Designing a nanobody against a DsrE family protein

The target is a DsrE family protein from Micrococcaceae, possibly just one domain of it.

Target sequence: MELSDRETGGTSSEPETRIDVAARTDDALPGLVMHGFGPDSGTWLAGVLRSAGNSRRALGPDRRVEVVVQGFGVRLLRSGIGNESALDGALSQDIHVLACRNSMTHAAVQTDELHRGVETVDAAVAHLARRQWEGWAYVRL

Starting nanobody: QVQLVESGGGLVQAEGSLRLSCLVSGDITGSYSMGWYRQAPGKQREFVARIYSNDYPVYADSVRGRFTISKDNSKKTLYLQMGSLQPEDTAVYYCRLTSSRDYWGQGTQVTVSS

Structure prediction before any mutation:
């Protein structure tokens, strides 16, 4: 059963102690973090994004879904190279696509080259670890 | 520390309009996106809209064409302009800010009467 009973019925202007409420909110529901680690060519990223969309629909709206891209595959996140439709499709389903900045440096990808709506994290592995410590499911594709 | 405070909710007739605001206080470093989510009684919370740091907006299918998300960086405020409201839009609306961490507001009630 989803934890739909948190804060239902509106919010008081007086803050309540949020420790227990925050632990039971949608932030307390662990999500799915998908790890895309592949070359700078091919169709694997489109496949990862399609699986993320399928997962979004199957898991429902309360489970957050992230796709973290690591390695030279971050080049596939640039605008103008053919992945725009897959990226826009994922973004419109409330899927976060995150590029590893360390990977971007090694792949010579600048932030302003990324497709609109793609976000960044400093280090993919640290982000993946943090999500798993928060109880998120990890899937490598 | 970051805090989000929603306002602008209320009671409105069907086909009416409302504008929600979300004031951000505190310091945010780095890139972030902001969004609106809603939860109707007895239902799961659902995504409504998000706007990215480069001002790119994204909408759930159920609201596309009726709602407009925007932000004013100088006022640290996120907006949701809701038009053509229907009773099924009745929900508590939550502001969310996503950076290295997630922050949620307390919510503002929107009630659309037929």
């Amino acid at each position: 059963m989803e934890l739909s009973d948190r804060e239902t019925g509106g919010t008081s202007s007086e803050p309540e102690t949020r420790i227990d409420v925050a632990a039971r909110t949608d932030d307390a529901l662990p999500g799915l973090v998908m790890h895309g680690f592949g070359p700078d060519s091919g169709t694997w990223l489109a496949g990862v994004l399609r699986s993320a969309g399928n997962s979004r629909r199957a898991l429902g709206p309360d489970r957050r879904v992230e796709v973290v891209v690591q390695g030279f595959g971050v080049r596939l996140l640039r605008s103008g190279i053919g992945n725009e439709s897959a990226l826009d499709g994922a973004l419109s389903q409330d899927i976060h696509v995150l590029a590893c900045r360390n990977s971007m440096t090694h792949a010579a990808v600048q932030t302003d080259e990324l497709h609109r709506g793609v976000e960044t994290v400093d280090a993919a592995v640290a982000h993946l670890a943090r999500r798993q410590w928060e109880g998120w499911a990890y899937v490598r594709l | 520390q970051v805090q989000l405070v929603e306002s602008g909710g209320g009671l409105v007739q069907a086909e009416g309009s409302l504008r929600l605001s979300c004031l951000v206080s505190g310091d945010i470093t780095g890139s972030y996106s902001m969004g609106w989510y809603r939860q109707a009684p007895g239902k799961q919370r659902e995504f409504v809209a998000r706007i990215y740091s480069n001002d790119y907006p994204v909408y759930a299918d159920s609201v596309r064409g009726r709602f407009t998300i925007s932000k004013d960086n100088s006022k640290k405020t996120l907006y949701l302009q809701m038009g053509s409201l229907q009773p099924e839009d009745t929900a508590v609306y939550y502001c969310r800010l996503t950076s290295s961490r997630d922050y949620w507001g307390q919510g503002t009630q929107v009630t659309v009467s037929s």

The site mixes charged and nonpolar target residues, including Asp88, Leu91 and Ser92 in helix, His96 and Glu119 in strands, and Asp62, Arg64, Asp94 and Arg116 in loops. All structures and outcomes here are model predictions, untested by experiment.

Numbering is sequential along each chain rather than by an antibody scheme, and residues below are the binder's unless marked as the target's. Each variant is built from and compared with the current lead, initially the starting nanobody.

1. Q: In CDR2, Asn54 grazes target Arg116 and Gly117; in CDR3, Arg96 lies against the like-charged target Arg64. Is N54P+R96K predicted to be a stronger binder, a weaker binder, or no change? A: Weaker, with no reliable pose. Proline may constrain the loop, or lysine may fit less well than arginine despite keeping the charge.

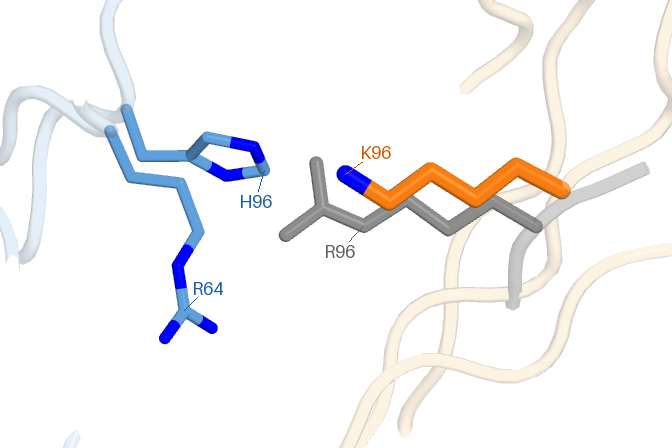
R96K near target Arg64 and His96, with the old side chain gray, the new one orange and target residues blue. Here and below, any dashes link polar atoms that lie close in one sampled model; a bond that most other predictions lack is treated as absent in the text.

2. Q: Arg96 sits against target Arg64, which forms a salt bridge with CDR3's Asp102. Does R96M+D102T reduce predicted binding? A: Yes, and the model cannot place the binder confidently. Methionine removes a possible repulsion, but threonine cannot make the salt bridge, which may matter more.

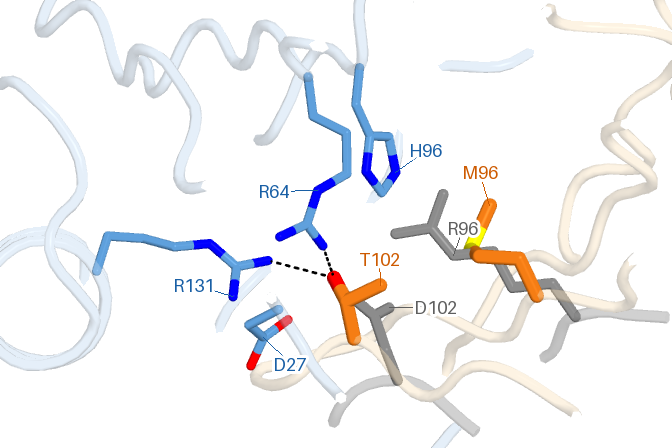
R96M+D102T with target Asp27, Arg64, His96 and Arg131.

3. Q: Neither Asp55 in CDR2 nor Ser100 in CDR3 touches the target steadily. Say whether D55G+S100W raises predicted binding. A: It doesn't; it lowers it sharply, leaving the pose uncertain. No lost contact explains this, though glycine's flexibility or tryptophan's bulk could disturb a loop.

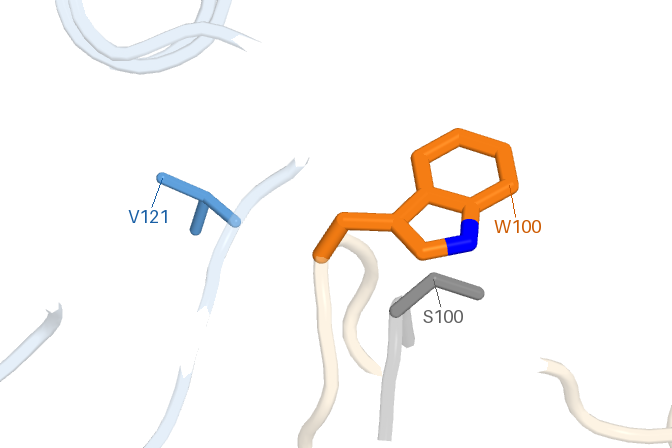
S100W near target Val121.

4. Q: Ser31 in CDR1 and Ser53 in CDR2 have no lasting target contacts. Is S31Q+S53D bad news for predicted binding? A: No, it's very good news, and this variant becomes the current lead. Gln31 rests against target Glu119 and hydrogen-bonds to the backbone of target Thr120, while Asp53 makes no steady contact. The pose shifts, adding salt bridges from Arg96 to target Asp94 and Arg101 to target Asp26. Glutamine's longer reach plausibly helps, but neither swap is tested alone.

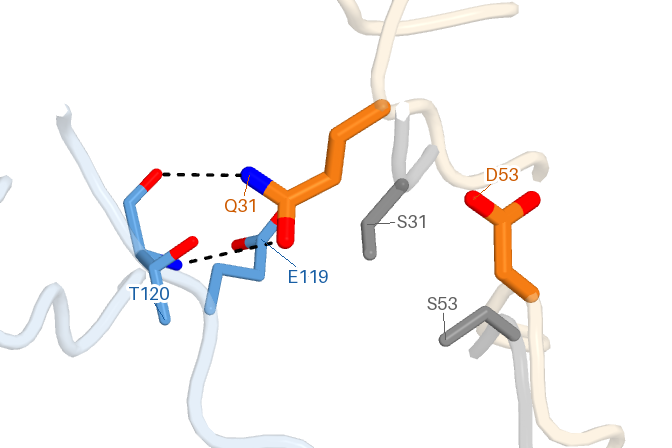
S31Q+S53D with target Glu119 and Thr120.

5. Q: In CDR3, Thr98 rests on target His96, and Arg101 pairs with target Asp26. Tighter or looser predicted binding after T98L+R101K? A: Neither, really, so the current lead stays. Leu98 keeps the contact, but Lys101 lets go. The binder shifts, also losing salt bridges from Arg45 to target Asp62 and Arg96 to target Asp94. These bridges may be dispensable, or leucine may compensate.

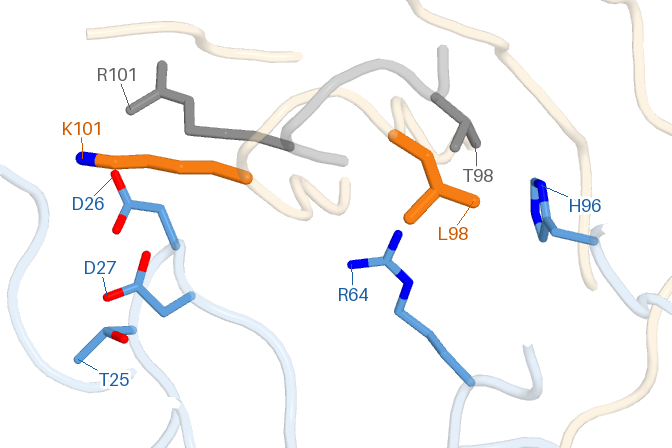
T98L+R101K with target Asp26, Arg64 and His96.

6. Q: Tyr59 in CDR2 brushes target Ser92, and Thr98 lies on target His96. Where does Y59Q+T98Y fall in the prediction: stronger, weaker, or no change? A: Weaker. Gln59 still brushes the serine, while Tyr98 meets target Arg64 and hydrogen-bonds to target Asp94. New contacts form around target Pro61, Asp62 and Arg64, but Gln31 loses its hold and Arg50 its hydrogen bond to target His96. The large ring may push the binder into a poorer position.

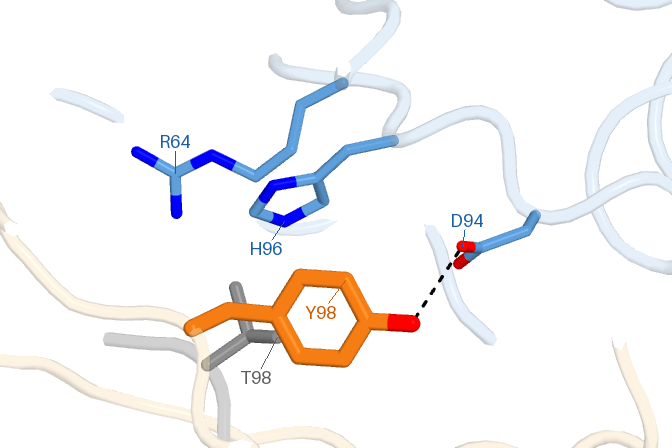
T98Y with target Arg64, Asp94 and His96.

7. Q: Arg50 in CDR2 salt-bridges target Asp94 and hydrogen-bonds to target His96; Asp102 pairs with target Arg64. Does R50L+D102L reduce predicted binding? A: Yes, greatly, and no dependable pose emerges. Leucine offers neither charge nor side-chain hydrogen bonds, so both positions probably lose their fit to polar partners.

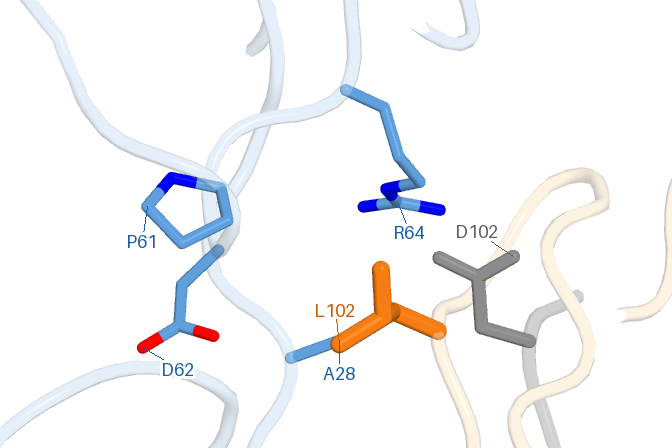
D102L with target Pro61, Asp62 and Arg64.

8. Q: Tyr59 skims target Ser92, and Asp102 bridges to target Arg64. Say whether Y59G+D102N raises predicted binding. A: It doesn't; it lowers it. Gly59 still skims the serine. In a shifted pose, Asn102 touches target Arg64 and makes a backbone-to-backbone hydrogen bond with target Asp26, which loses its bridge to Arg101. A neutral amide may be a poor substitute for the acid, though glycine could also contribute.

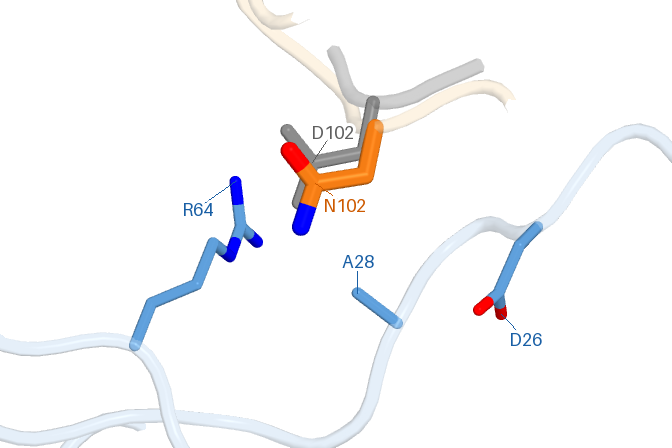
D102N with target Asp26, Ala28 and Arg64.

9. Q: Arg101 pairs with target Asp26, and Asp102 with target Arg64. Is R101D+D102E bad news for predicted binding? A: Yes. Glu102 keeps its salt bridge, but Asp101 disengages. The binder moves, losing the Arg45 and Arg96 bridges and the contact of Phe47 with target Ser92. Variant 5 tolerates the same broken bridges, so charge repulsion near target Asp26 or glutamate's extra length may make the difference.

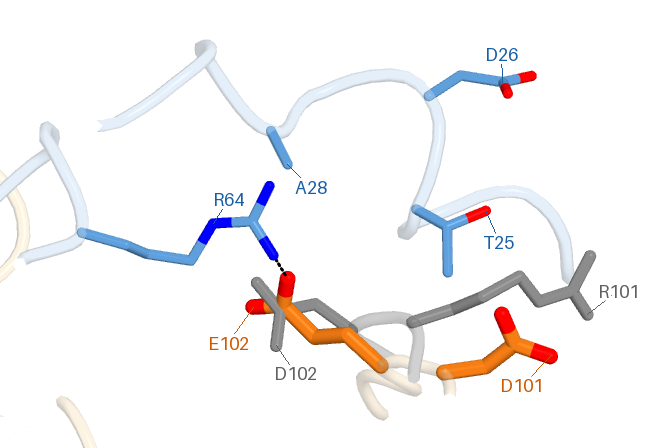
R101D+D102E with target Asp26, Ala28 and Arg64.

10. Q: Met34 in CDR1 has no steady target contact, and Ser99 in CDR3 only grazes target Arg64. Tighter or looser predicted binding after M34L+S99T? A: Tighter, and this variant becomes the current lead. Neither new residue engages the target steadily, so contacts do not explain the gain. Better internal packing or loop shape is possible.

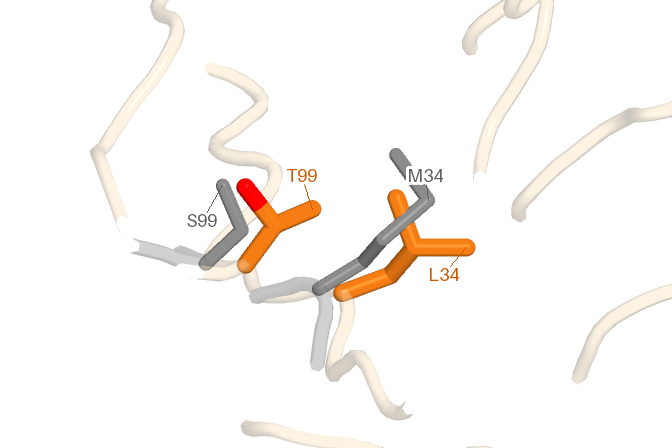
M34L+S99T, with no target residue close enough to be drawn.

11. Q: Arg50 grips target Asp94 and His96, and Asn54 hydrogen-bonds through its backbone to target Arg116. Sort R50Y+N54D by predicted binding: stronger, weaker, or no change. A: Much weaker, without a trustworthy pose. Tyrosine can hydrogen-bond but lacks the charge for a salt bridge, a likely cost alongside any effect of Asp54.

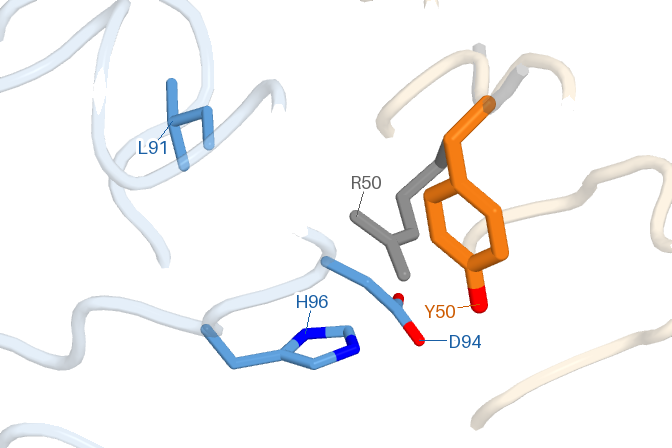
R50Y laid onto the earlier design's pose, with target Leu91, Asp94 and His96.

12. Q: Gln31 contacts target Glu119 and Thr120, while Arg50 holds target Asp94 and His96. Does Q31N+R50G reduce predicted binding? A: Yes, severely, and the binder's placement is uncertain. Glycine removes the arginine side chain altogether, and the shorter asparagine may fall short of the target backbone.

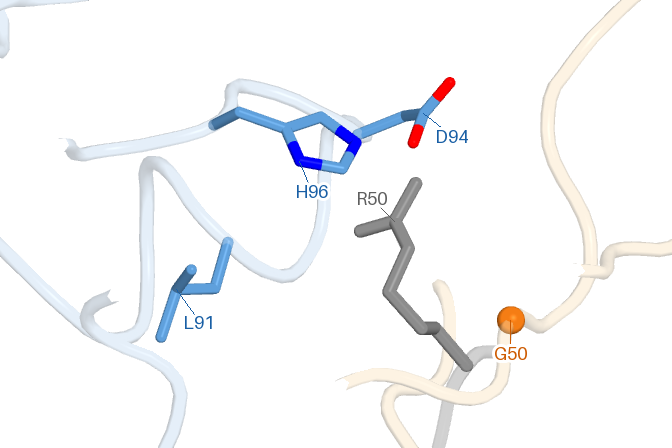
R50G with target Leu91, Asp94 and His96.

13. Q: Tyr52 in CDR2 lies against target Gly117 and Glu119, and Ser100 brushes target Arg131. Say whether Y52R+S100D raises predicted binding. A: It doesn't; it lowers it greatly. Arg52 gains a salt bridge to target Glu119 but leaves Gly117, and Asp100 holds nothing steadily. As the pose changes, Arg50 bonds to the backbone of target Ile95, and Tyr56 loses its hydrogen bond to target Asp88. The flat ring may matter more here than a matching charge.

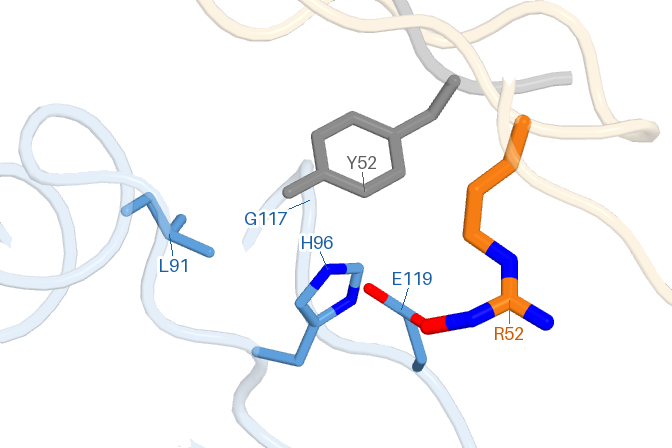
Y52R with target His96, Gly117 and Glu119.

14. Q: Asp55 grazes target Arg116; Tyr56 rests on target Arg116 and Gly117 and hydrogen-bonds to target Asp88. Is D55E+Y56F bad news for predicted binding? A: Yes. The pose shifts and Glu55 has no steady contact. Phe56 keeps the packing but lacks the hydroxyl for the hydrogen bond, the likeliest source of the loss.

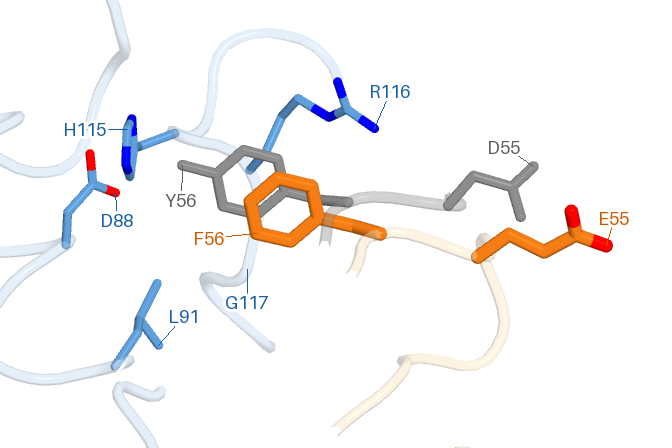
D55E+Y56F with target Asp88, Arg116 and Gly117.

15. Q: Arg50 engages target Asp94 and His96, while Asp55 lightly touches target Arg116. Tighter or looser predicted binding after R50L+D55Y? A: Far looser, with no convincing pose. Every variant replacing Arg50 ends this way, whatever the accompanying swap, which strongly suggests the arginine is an anchor.

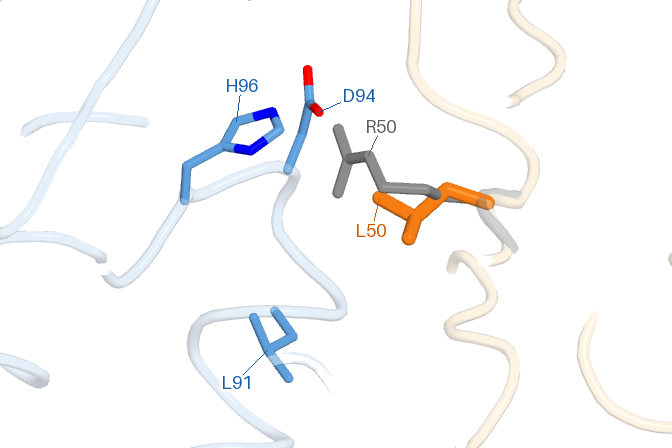
R50L laid onto the earlier design's pose, with target Leu91, Asp94 and His96.

16. Q: Tyr52 covers target Gly117 and Glu119, and Asn54's backbone bonds to target Arg116. Is Y52S+N54S predicted to be stronger, weaker, or no change? A: Weaker. Ser52 scarcely reaches target Glu119, and Ser54 loses steady contact. As in variant 13, the binder moves, Arg50 finds the backbone of target Ile95, and Tyr56 lets go of target Asp88. This again suggests that Tyr52's ring helps seat CDR2.

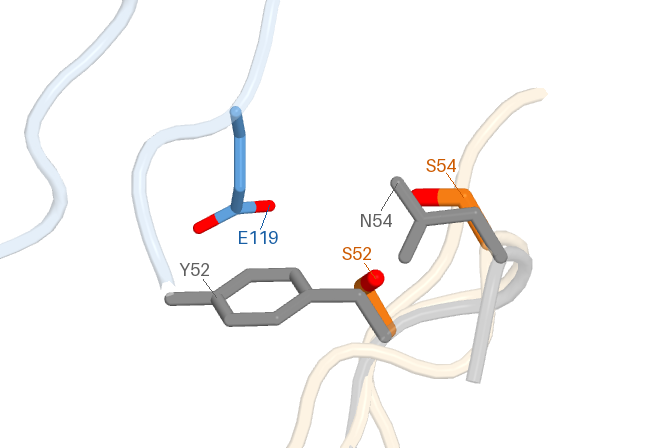
Y52S+N54S near target Glu119, with the old binder laid onto the new pose.

17. Q: In the current lead, Tyr59 and Thr98 only brush target Ser92 and His96, respectively. Does Y59S+T98Y reduce predicted binding? A: Yes, by a lot. Ser59 keeps its light touch, and Tyr98 again hydrogen-bonds to target Asp94. The shifted binder gains contacts, including Tyr103 on target Ala23 and a hydrogen bond from Gln31 to target Glu119. However, Gln31 loses its bond to target Thr120, and Arg50 no longer rests on target His96. Tyr98 may again be too bulky, though Tyr59 is replaced both times.

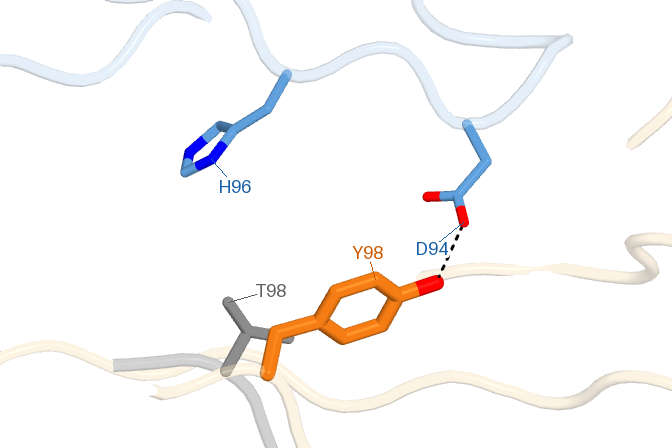
T98Y with target Asp94 and His96.

18. Q: Asn54's backbone bonds to target Arg116, and Tyr59 grazes target Ser92. Say whether N54Y+Y59R raises predicted binding. A: It doesn't; it lowers it steeply. Arg59 still grazes the serine. In the altered pose, Tyr54 and Tyr52 hydrogen-bond to the backbone of target Gly117 and Arg96 meets target Arg64, but Tyr56 loses target Asp88. The new bonds seemingly do not repay the displacement, and either swap could be responsible.

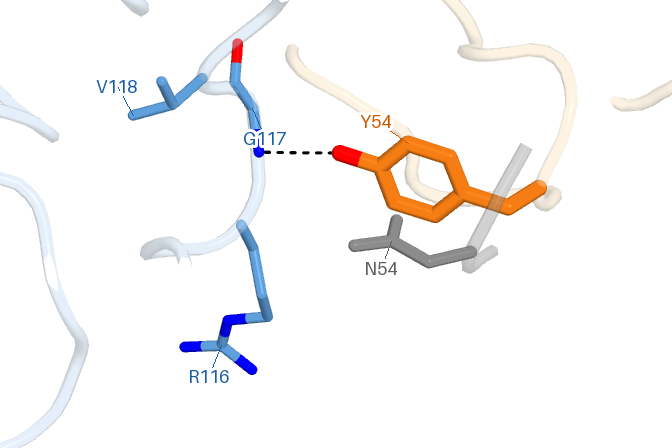
N54Y with target Arg116, Gly117 and Val118.

The best design overall is variant 10, carrying S31Q+M34L+S53D+S99T. It is predicted to bind far better than the start, with a confidently modelled interface.

Final sequence: QVQLVESGGGLVQAEGSLRLSCLVSGDITGQYSLGWYRQAPGKQREFVARIYDNDYPVYADSVRGRFTISKDNSKKTLYLQMGSLQPEDTAVYYCRLTTSRDYWGQGTQVTVSS

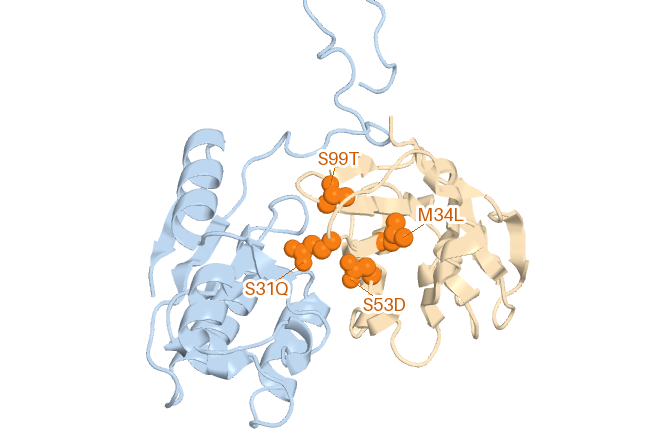
The final complex, with the target pale blue, the binder pale orange and side chains that differ from the start as orange spheres.

What does this target want? Since every variant pairs two swaps, the lessons for single positions are inferences. The predictions most clearly favor arginine at binder position 50, facing target Asp94 and His96, and aspartate at 102, facing target Arg64. They also favor Gln31 reaching the backbone of target Thr120, Tyr52's ring on target Gly117 and Glu119, Asn54 beside target Arg116, and Tyr56's hydroxyl on target Asp88.

Around these, the modelled interface uses Val58 on target Leu91 and Ser92, Arg96 on target Asp94, and the framework residues Tyr37, Gln44, Arg45 and Phe47 across target Pro61, Asp62, Ser92 and Asp94. Leu34, Asp53 and Thr99 are worth retaining, although they make no steady contact.

The predictions disfavor removing the charge at 50 or 102, placing tyrosine at 98 or an acid at 101, and replacing Tyr59, despite its faint contact. Above all, they favor keeping the anchors seated over adding contacts that displace them.